Mutating a minibinder against an acyl-CoA thioesterase

The target is an acyl-CoA thioesterase from Halobacteriaceae: MTEFGFTHTVDVRYQDYDMLGHVNNAVYLTYLEDARSAYFAERLGLSFGDIDMVVAHLEVDFRAPVKDADEVDVAIAVTDVGDTSFTMGYEVRDGDTVALEGESVQVTVDPETGESRPIPEAWRDAFGSPTA

The starting design is an 81-residue minibinder: GKRVTLDIGELRKAFKNRELYLNFLKALFEIAMKNKGFKIPPSKYPKPDFSRENFKSDKDFEKFKKYLKKNGLEKYFKGLQ

Predicted structure:
Amino acid sequence: MTEFGFTHTVDVRYQDYDMLGHVNNAVYLTYLEDARSAYFAERLGLSFGDIDMVVAHLEVDFRAPVKDADEVDVAIAVTDVGDTSFTMGYEVRDGDTVALEGESVQVTVDPETGESRPIPEAWRDAFGSPTA
Amino acid sequence: GKRVTLDIGELRKAFKNRELYLNFLKALFEIAMKNKGFKIPPSKYPKPDFSRENFKSDKDFEKFKKYLKKNGLEKYFKGLQ
Repeated sequence: MTEFGFTHTVDVRYQDYDMLGHVNNAVYLTYLEDARSAYFAERLGLSFGDIDMVVAHLEVDFRAPVKDADEVDVAIAVTDVGDTSFTMGYEVRDGDTVALEGESVQVTVDPETGESRPIPEAWRDAFGSPTA
Repeated sequence: GKRVTLDIGELRKAFKNRELYLNFLKALFEIAMKNKGFKIPPSKYPKPDFSRENFKSDKDFEKFKKYLKKNGLEKYFKGLQ
């Protein structure tokens, strides 16, 4: 069982619901991105424009629809740290119900060239030891 | 499986605002889900505008178009110059 060390609460807006009354499946990606940005802001003091990385890989599993919620919690854990890449795991939670489980691999890049580069040391310090 | 790979790189900084960037991510994910056979109900959100004027510079817009070409996505984003 993964222990998530960071949780961010995201507002669910009226517009997020599809005509069937469920949060639109693609909208969950915006919740993950919001939480990832919050992670970097809180752990590293970085704003949206200062996070020089690409999302190389994303995998999600939809577990349960979200209905009638005003907010969801997004839990994040860094589960692996390589030389130029790191893996984050996610859960989107509607109260006690896990609505979505996800995993993403990010590659750090040089903002001038776009080439991969070693993860900045400050990022490594903020990640700490990967959780499992 | 349900594995989706997205490489969005330097494009995050190319858009004039965060909301347009997030709408782009949503569009990519919907394309990937449809290619995996998922049914995507119509969204209540207006369709995002990816015309040149919503990018910070000509260079950024060309970078966006190059990304679409590299990833075989041009057919989903018609009308770009």

Every structure and binding effect described here is a computational prediction, not a measurement.

The first trial mutates Val4 to Ile in the binder's first strand, and the variant is predicted to gain affinity. Valine makes a backbone hydrogen bond with target Leu58, whereas isoleucine only brushes target Leu58, Glu59 and Val60. These contacts do not explain the gain. The Ile4 variant becomes the current lead.

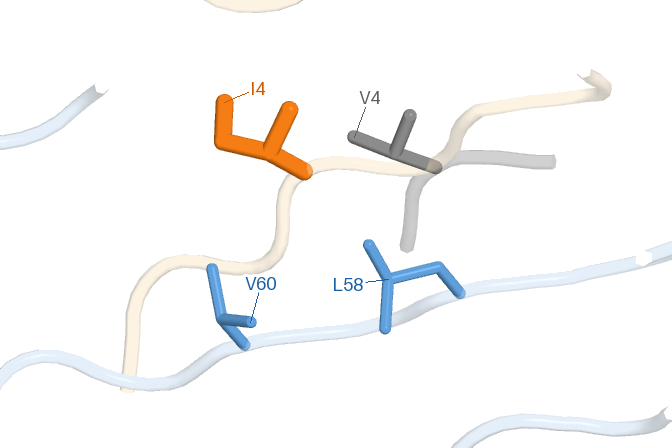
Binder Val4 to Ile, with the old side chain in gray, the new one in orange, and target Leu58 and Val60 in blue. The close-ups each come from a single predicted structure, whose polar contacts are dashed; the text counts only contacts that most of the models share.

The second trial changes binder Lys2 to Tyr, and predicted affinity is far lower than for the current lead. This loop lysine only grazes target Val60 and Asp61, yet the tyrosine variant has no reliable bound position. So little original contact leaves the large loss unexplained, and Lys2 stays.

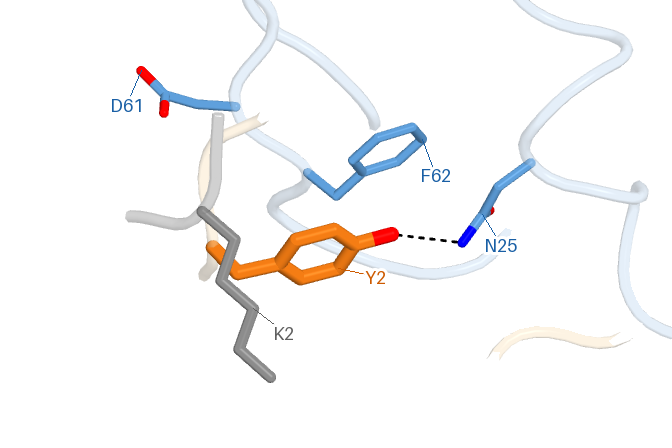
Binder Lys2 to Tyr, with target Asn25, Asp61 and Phe62.

After Tyr21 to Arg, in the binder's first helix, computed affinity stands far below that of the current lead. The tyrosine rests against target Phe48, and the arginine variant cannot be placed with any certainty. A flexible, charged side chain is probably a poor substitute in this aromatic pairing. Tyr21 is retained.

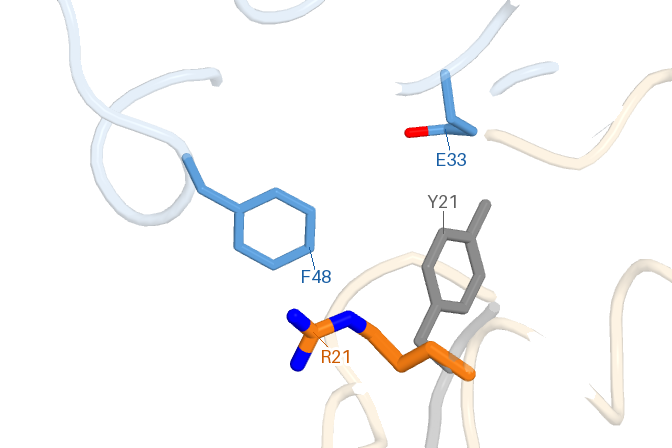
Binder Tyr21 to Arg, laid onto the earlier design's pose, with target Glu33 and Phe48.

The next trial changes Met33 to Glu in the same helix. According to the prediction, this variant binds far worse than the current lead. Methionine lies against target Asn25, while glutamate yields no dependable complex. The cost of partly burying a charge may be responsible, and the mutation is dropped.

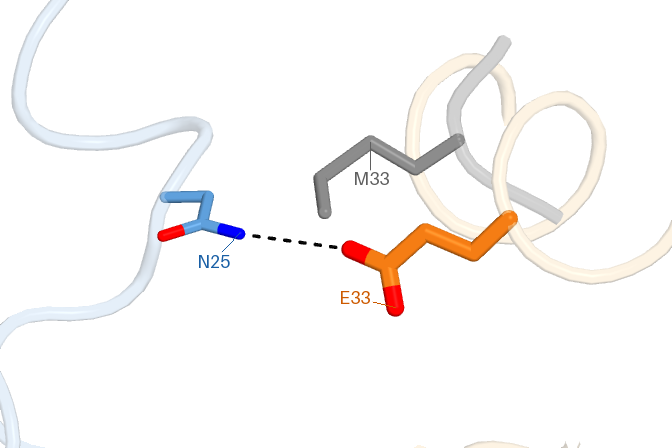
Binder Met33 to Glu, with target Asn25.

With binder Phe29 to Gln in place, modelled binding is far weaker. The phenylalanine reaches from the helix to target Asn25, Ala26, Leu29, Val60 and Phe62, a largely hydrophobic patch. The variant finds no convincing pose, plausibly because a polar amide covers that surface poorly. The current lead is unchanged.

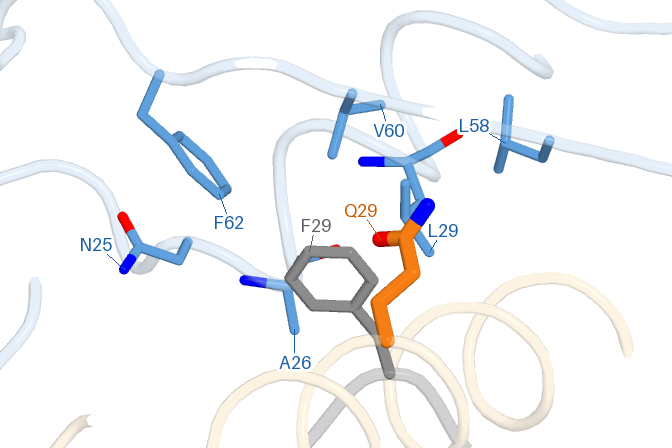
Binder Phe29 to Gln, laid onto the earlier design's pose, with target Asn25, Ala26, Leu29, Leu58, Val60 and Phe62.

The binder's Lys13 to Ile variant is one to drop, with far worse predicted binding. This loop lysine forms a salt bridge with target Asp52 and a hydrogen bond to the backbone of target Gly49. Isoleucine's side chain can supply neither, which may be why the variant's placement is uncertain.

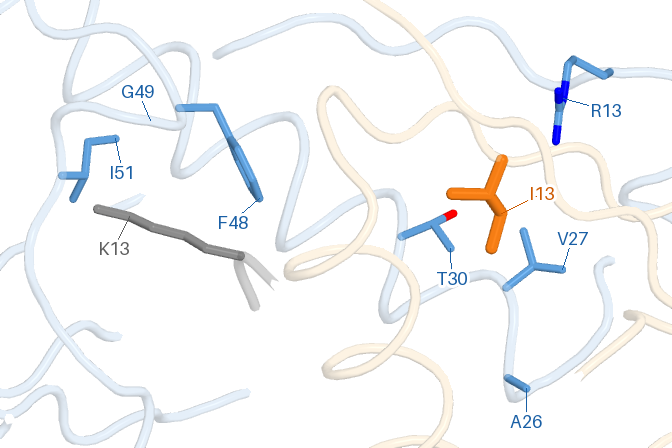
Binder Lys13 to Ile, laid onto the earlier design's pose, with target residues including Phe48, Gly49 and Ile51.

The seventh trial combines binder Arg12 to Leu with Lys26 to Glu, and the variant is expected to lose a great deal of affinity. Arg12, in a loop, leans on target Phe48 and hydrogen-bonds to the backbone at Phe48 and Ile51. Lys26, in the helix, meets target Ala26, Val27 and Thr30. No trustworthy pose emerges, and the loss cannot be assigned to either mutation alone. Both are discarded.

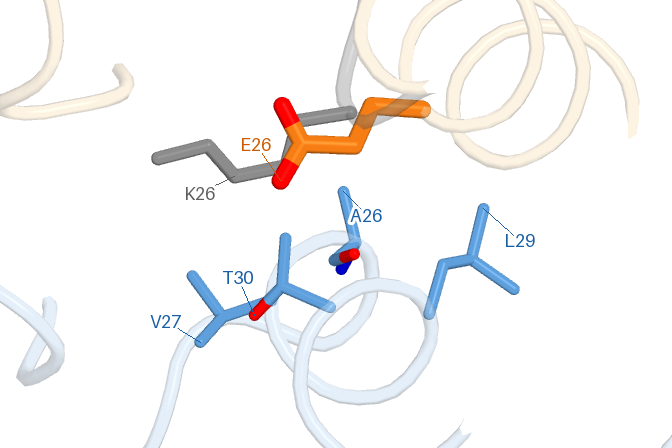
Binder Lys26 to Glu, with target Ala26, Val27, Leu29 and Thr30.

For Glu30 to Lys in the binder's helix, predicted affinity is lower than for the current lead. Glutamate only skims target Asn24 and Ala26, and the lysine variant has no well-defined placement. The charge reversal may matter, but the contacts offer no clear cause. It is not carried forward.

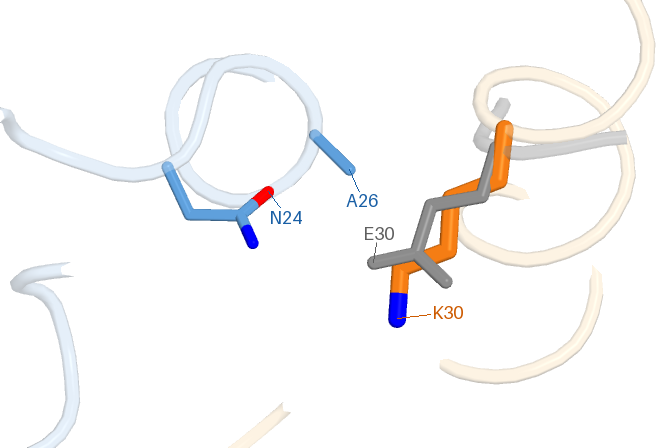
Binder Glu30 to Lys, with target Asn24 and Ala26.

After binder Arg12 to Gly, computed affinity stands above that of the current lead. Arginine's contacts with target Phe48 and Ile51 give way to a light touch on target Val54, and the binder shifts. Binder Arg3, Leu6 and Ile8 now pack against target Glu59, Leu58 and Ala56, respectively. Meanwhile, Ile8 leaves target Val55, and binder Lys13 loses its bonds to target Gly49 and Asp52. Glycine's small size and backbone freedom may let the binder settle more closely along the target's strand. This variant becomes the current lead.

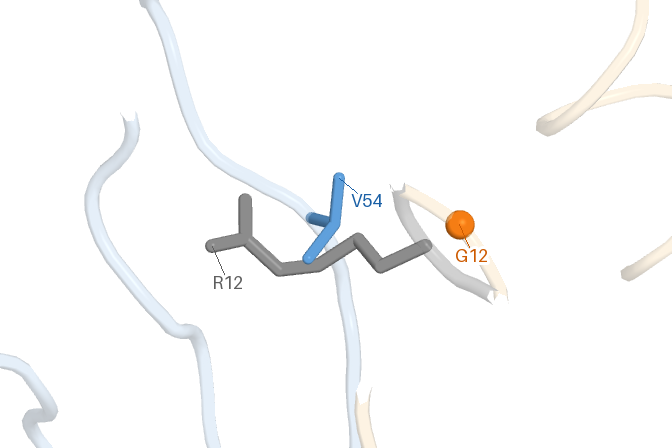
Binder Arg12 to Gly, with the old binder laid onto the new pose and target Val54 shown.

The tenth trial applies binder Lys2 to Tyr to this new background. According to the prediction, it binds about as well as the current lead. Tyrosine keeps the backbone hydrogen bond that lysine now makes with target Phe62, packs against that residue and hydrogen-bonds to target Asn25. Binder Phe29 gains contacts while binder Met33 and Phe38 lose some, perhaps cancelling any benefit. Lys2 stays, but the comparison with the second trial shows how much a mutation's effect depends on its background.

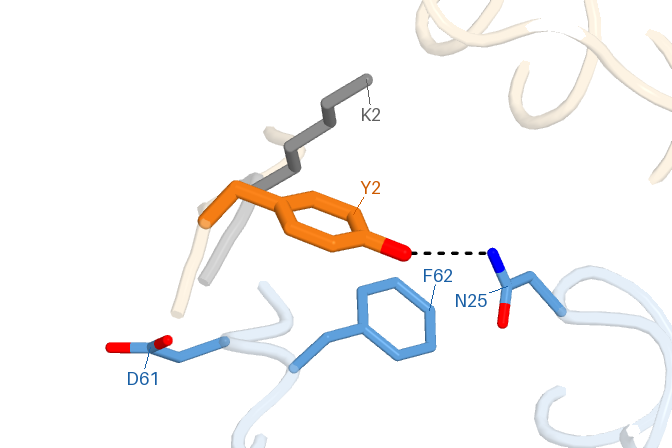
Binder Lys2 to Tyr, with target Asn25, Asp61 and Phe62.

With binder Gly12 to Leu, modelled binding is far weaker. Leucine packs against target Val54 and some contacts appear elsewhere, but binder Arg3, Leu6 and Glu10 lose their packing with target Glu59, Leu58 and Val107, respectively. Bulk in this loop seems to disturb the wider fit, so glycine remains.

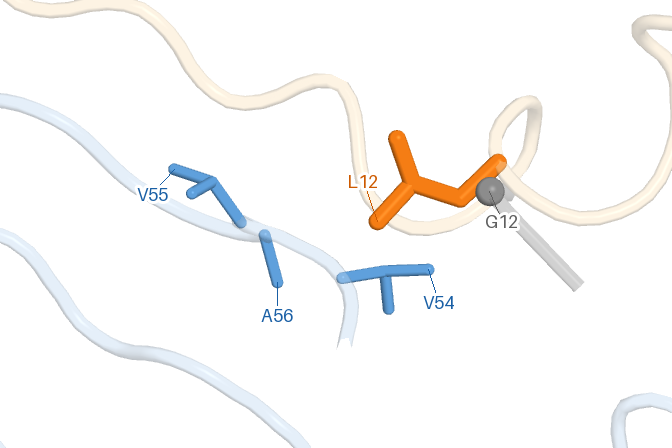
Binder Gly12 to Leu, with target Val54, Val55 and Ala56.

Arg18 to Glu, in the binder's helix, brings no clear predicted gain or loss. Arginine rests on target Phe48 and hydrogen-bonds to the backbone at Phe48 and Ile51, while glutamate hardly reaches either. Those bonds may contribute little, or new packing of binder Phe29 on target Phe62 and binder Glu30 on target Ala26 may compensate. Arg18 is kept.

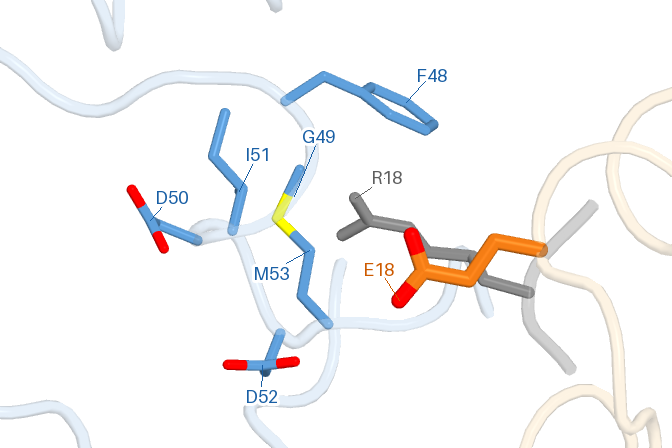
Binder Arg18 to Glu, with target Phe48 through Met53.

The binder's Lys13 to Tyr variant is expected to roughly keep the current lead's affinity. In the shifted pose, lysine lies against target Val109 and Glu115 and hydrogen-bonds to Ser116. Tyrosine instead meets target Val109, Pro111 and Gly114, and bonds to the Pro111 backbone. With contacts also exchanged elsewhere, this looks like an even trade, and it is not adopted.

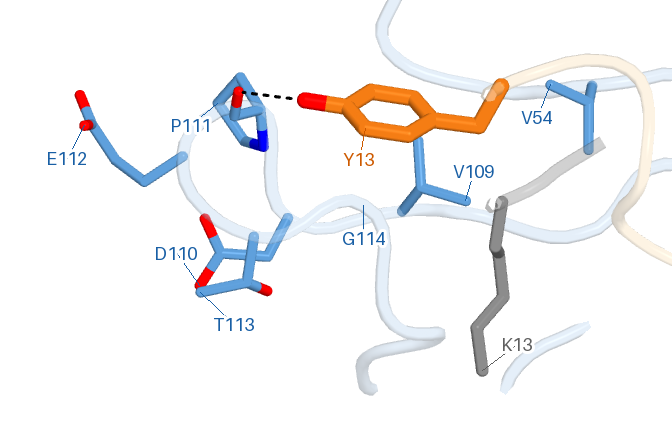
Binder Lys13 to Tyr, with target Val54 and Val109 through Gly114.

The fourteenth trial pairs binder Lys13 to Leu with Glu30 to Val, and predicted affinity is higher. Leucine gives up the hydrogen bond to target Ser116, retains target Val109 and Glu115, and adds target Val54. Binder Val30, like the glutamate, only grazes target Ala26. Elsewhere, binder Lys26 trades a salt bridge with target Glu33 for a hydrogen bond to target Thr30. Leucine plausibly suits the target's valines, whereas the earlier isoleucine replaced a lysine engaged in a salt bridge in the old pose. Neither mutation is tested alone, so the credit belongs to the pair, and both enter the current lead.

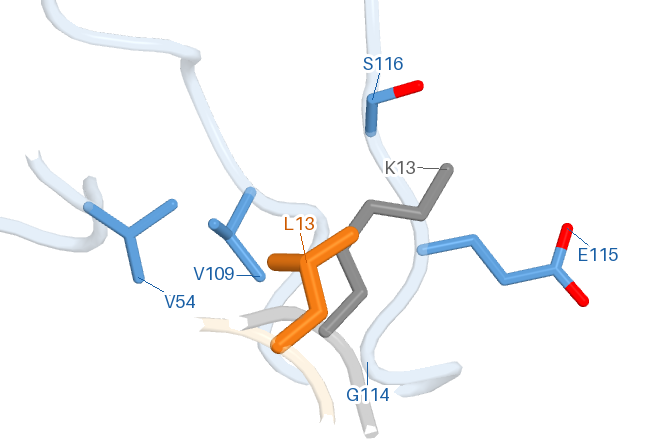
Binder Lys13 to Leu, with target Val54, Val109, Gly114, Glu115 and Ser116.

After binder Gly12 to Tyr, computed affinity stands far below that of the current lead. The ring packs against target Val54 and Val107, but binder Leu13 loses target Val54 and Val109, and binder Glu10 loses Val107. Tyrosine appears to displace its own neighbors, and glycine is retained.

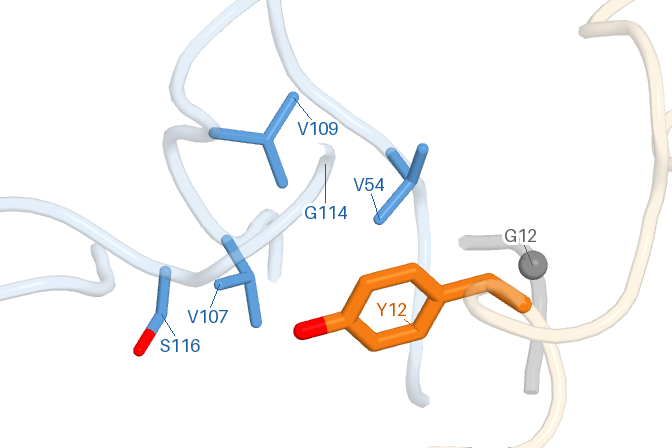
Binder Gly12 to Tyr, with target Val54, Val107, Val109, Gly114 and Ser116.

The next trial changes binder Phe29 to Leu. According to the prediction, this variant binds better. Leucine keeps contact with target Leu29 and Phe62 while giving up target Asn25, Ala26 and Val60. Binder Ile4, Leu22 and Lys26 gain packing on target Val60, Leu29 and Ala26, respectively, although binder Phe38 leaves target Phe62. A smaller side chain that, unlike glutamine, remains hydrophobic may let its neighbors close in. The variant becomes the current lead.

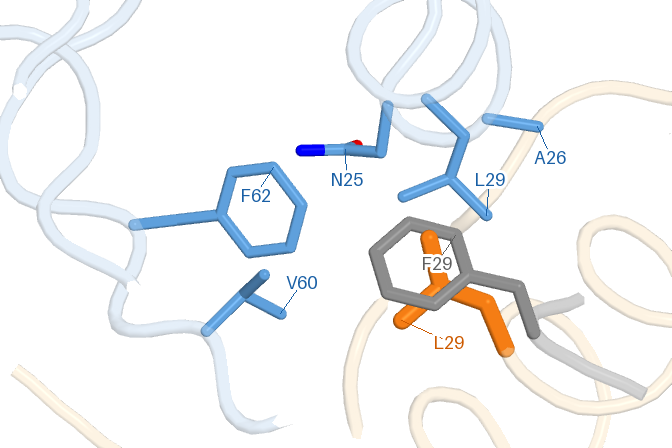
Binder Phe29 to Leu, with target Asn25, Ala26, Leu29, Val60 and Phe62.

With binder Gly12 to Arg and Leu29 to Phe together, modelled binding is far weaker. Phenylalanine recovers its broader contacts, and arginine packs against target Val54. Binder Leu13 loses that valine, binder Glu10 loses target Val107, and binder Arg18 loses its hydrogen bond to target Phe48. Both mutations undo earlier gains, but their shares of the loss cannot be separated. Neither is kept.

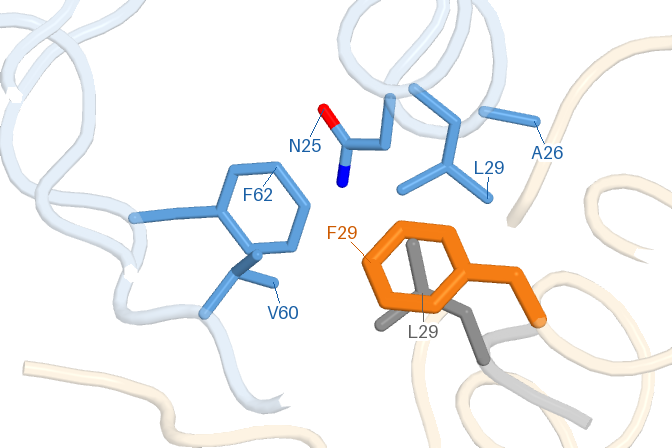
Binder Leu29 to Phe, with target Asn25, Ala26, Leu29, Val60 and Phe62.

Combining binder Lys2 to Leu with Arg3 to Gln gives essentially no predicted gain or loss. Where lysine makes only slight contact, leucine packs against target Phe62 and pairs with its backbone. Glutamine replaces arginine's salt bridge to target Glu59 with packing and a hydrogen bond at target Asp61. Binder Met33 loses target Phe62, and the exchanges apparently balance. The current lead stands.

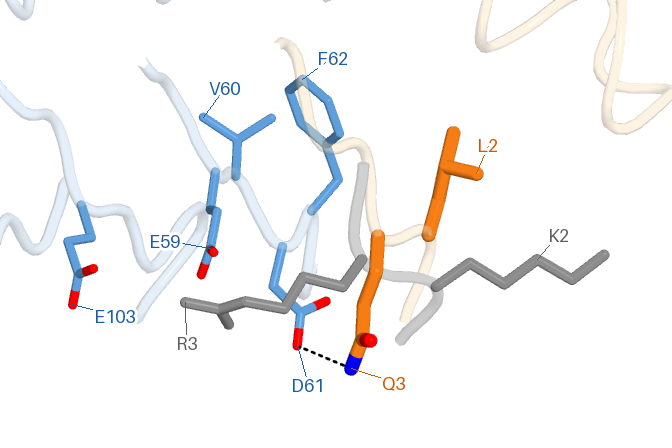
Binder Lys2 to Leu and Arg3 to Gln, with target Glu59, Val60, Asp61, Phe62 and Glu103.

The best design overall comes from the sixteenth trial and carries Val4 to Ile, Arg12 to Gly, Lys13 to Leu, Phe29 to Leu and Glu30 to Val. It is predicted to bind far better than the starting design, with a confidently modelled interface.

Its sequence is: GKRITLDIGELGLAFKNRELYLNFLKALLVIAMKNKGFKIPPSKYPKPDFSRENFKSDKDFEKFKKYLKKNGLEKYFKGLQ

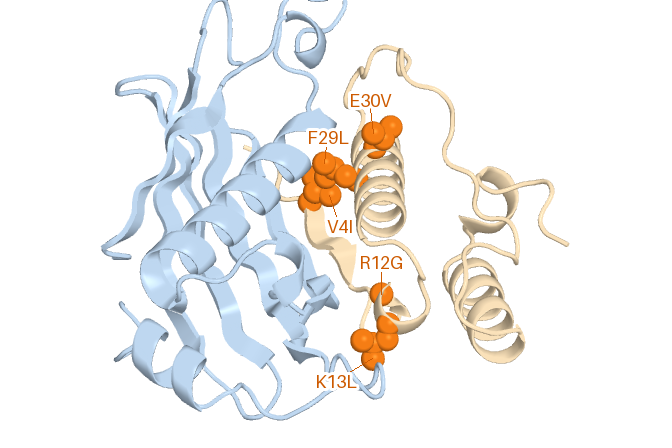
The whole final complex, with the target in pale blue, the binder in pale orange and side chains that differ from the start as orange spheres.

Against this target, the predictions favor a binder that pairs its backbone with the target's strand. Binder Ile4 hydrogen-bonds to target Val60, Leu6 to target Leu58, and Ile8 and Gly9 to target Ala56, with the aliphatic side chains adding packing. In the binder's following loop, they favor glycine at position 12 and accommodate leucine at 13 against target Val54 and Val109, though that leucine's benefit is seen only together with binder Val30.

Along the binder's helix, the predictions favor hydrophobic coverage of target Leu29 and Phe62, with leucine preferred over phenylalanine at position 29 and methionine retained at 33. Binder positions 2, 3 and 18 tolerate the changes tried in the shifted pose. The choices to avoid are bulk at binder position 12 and, judging from the earlier pose, arginine in place of Tyr21, glutamine at 29, lysine at 30 and glutamate at 33. Extra contacts at a mutated residue do not by themselves raise predicted affinity, so each should be weighed against what its neighbors lose.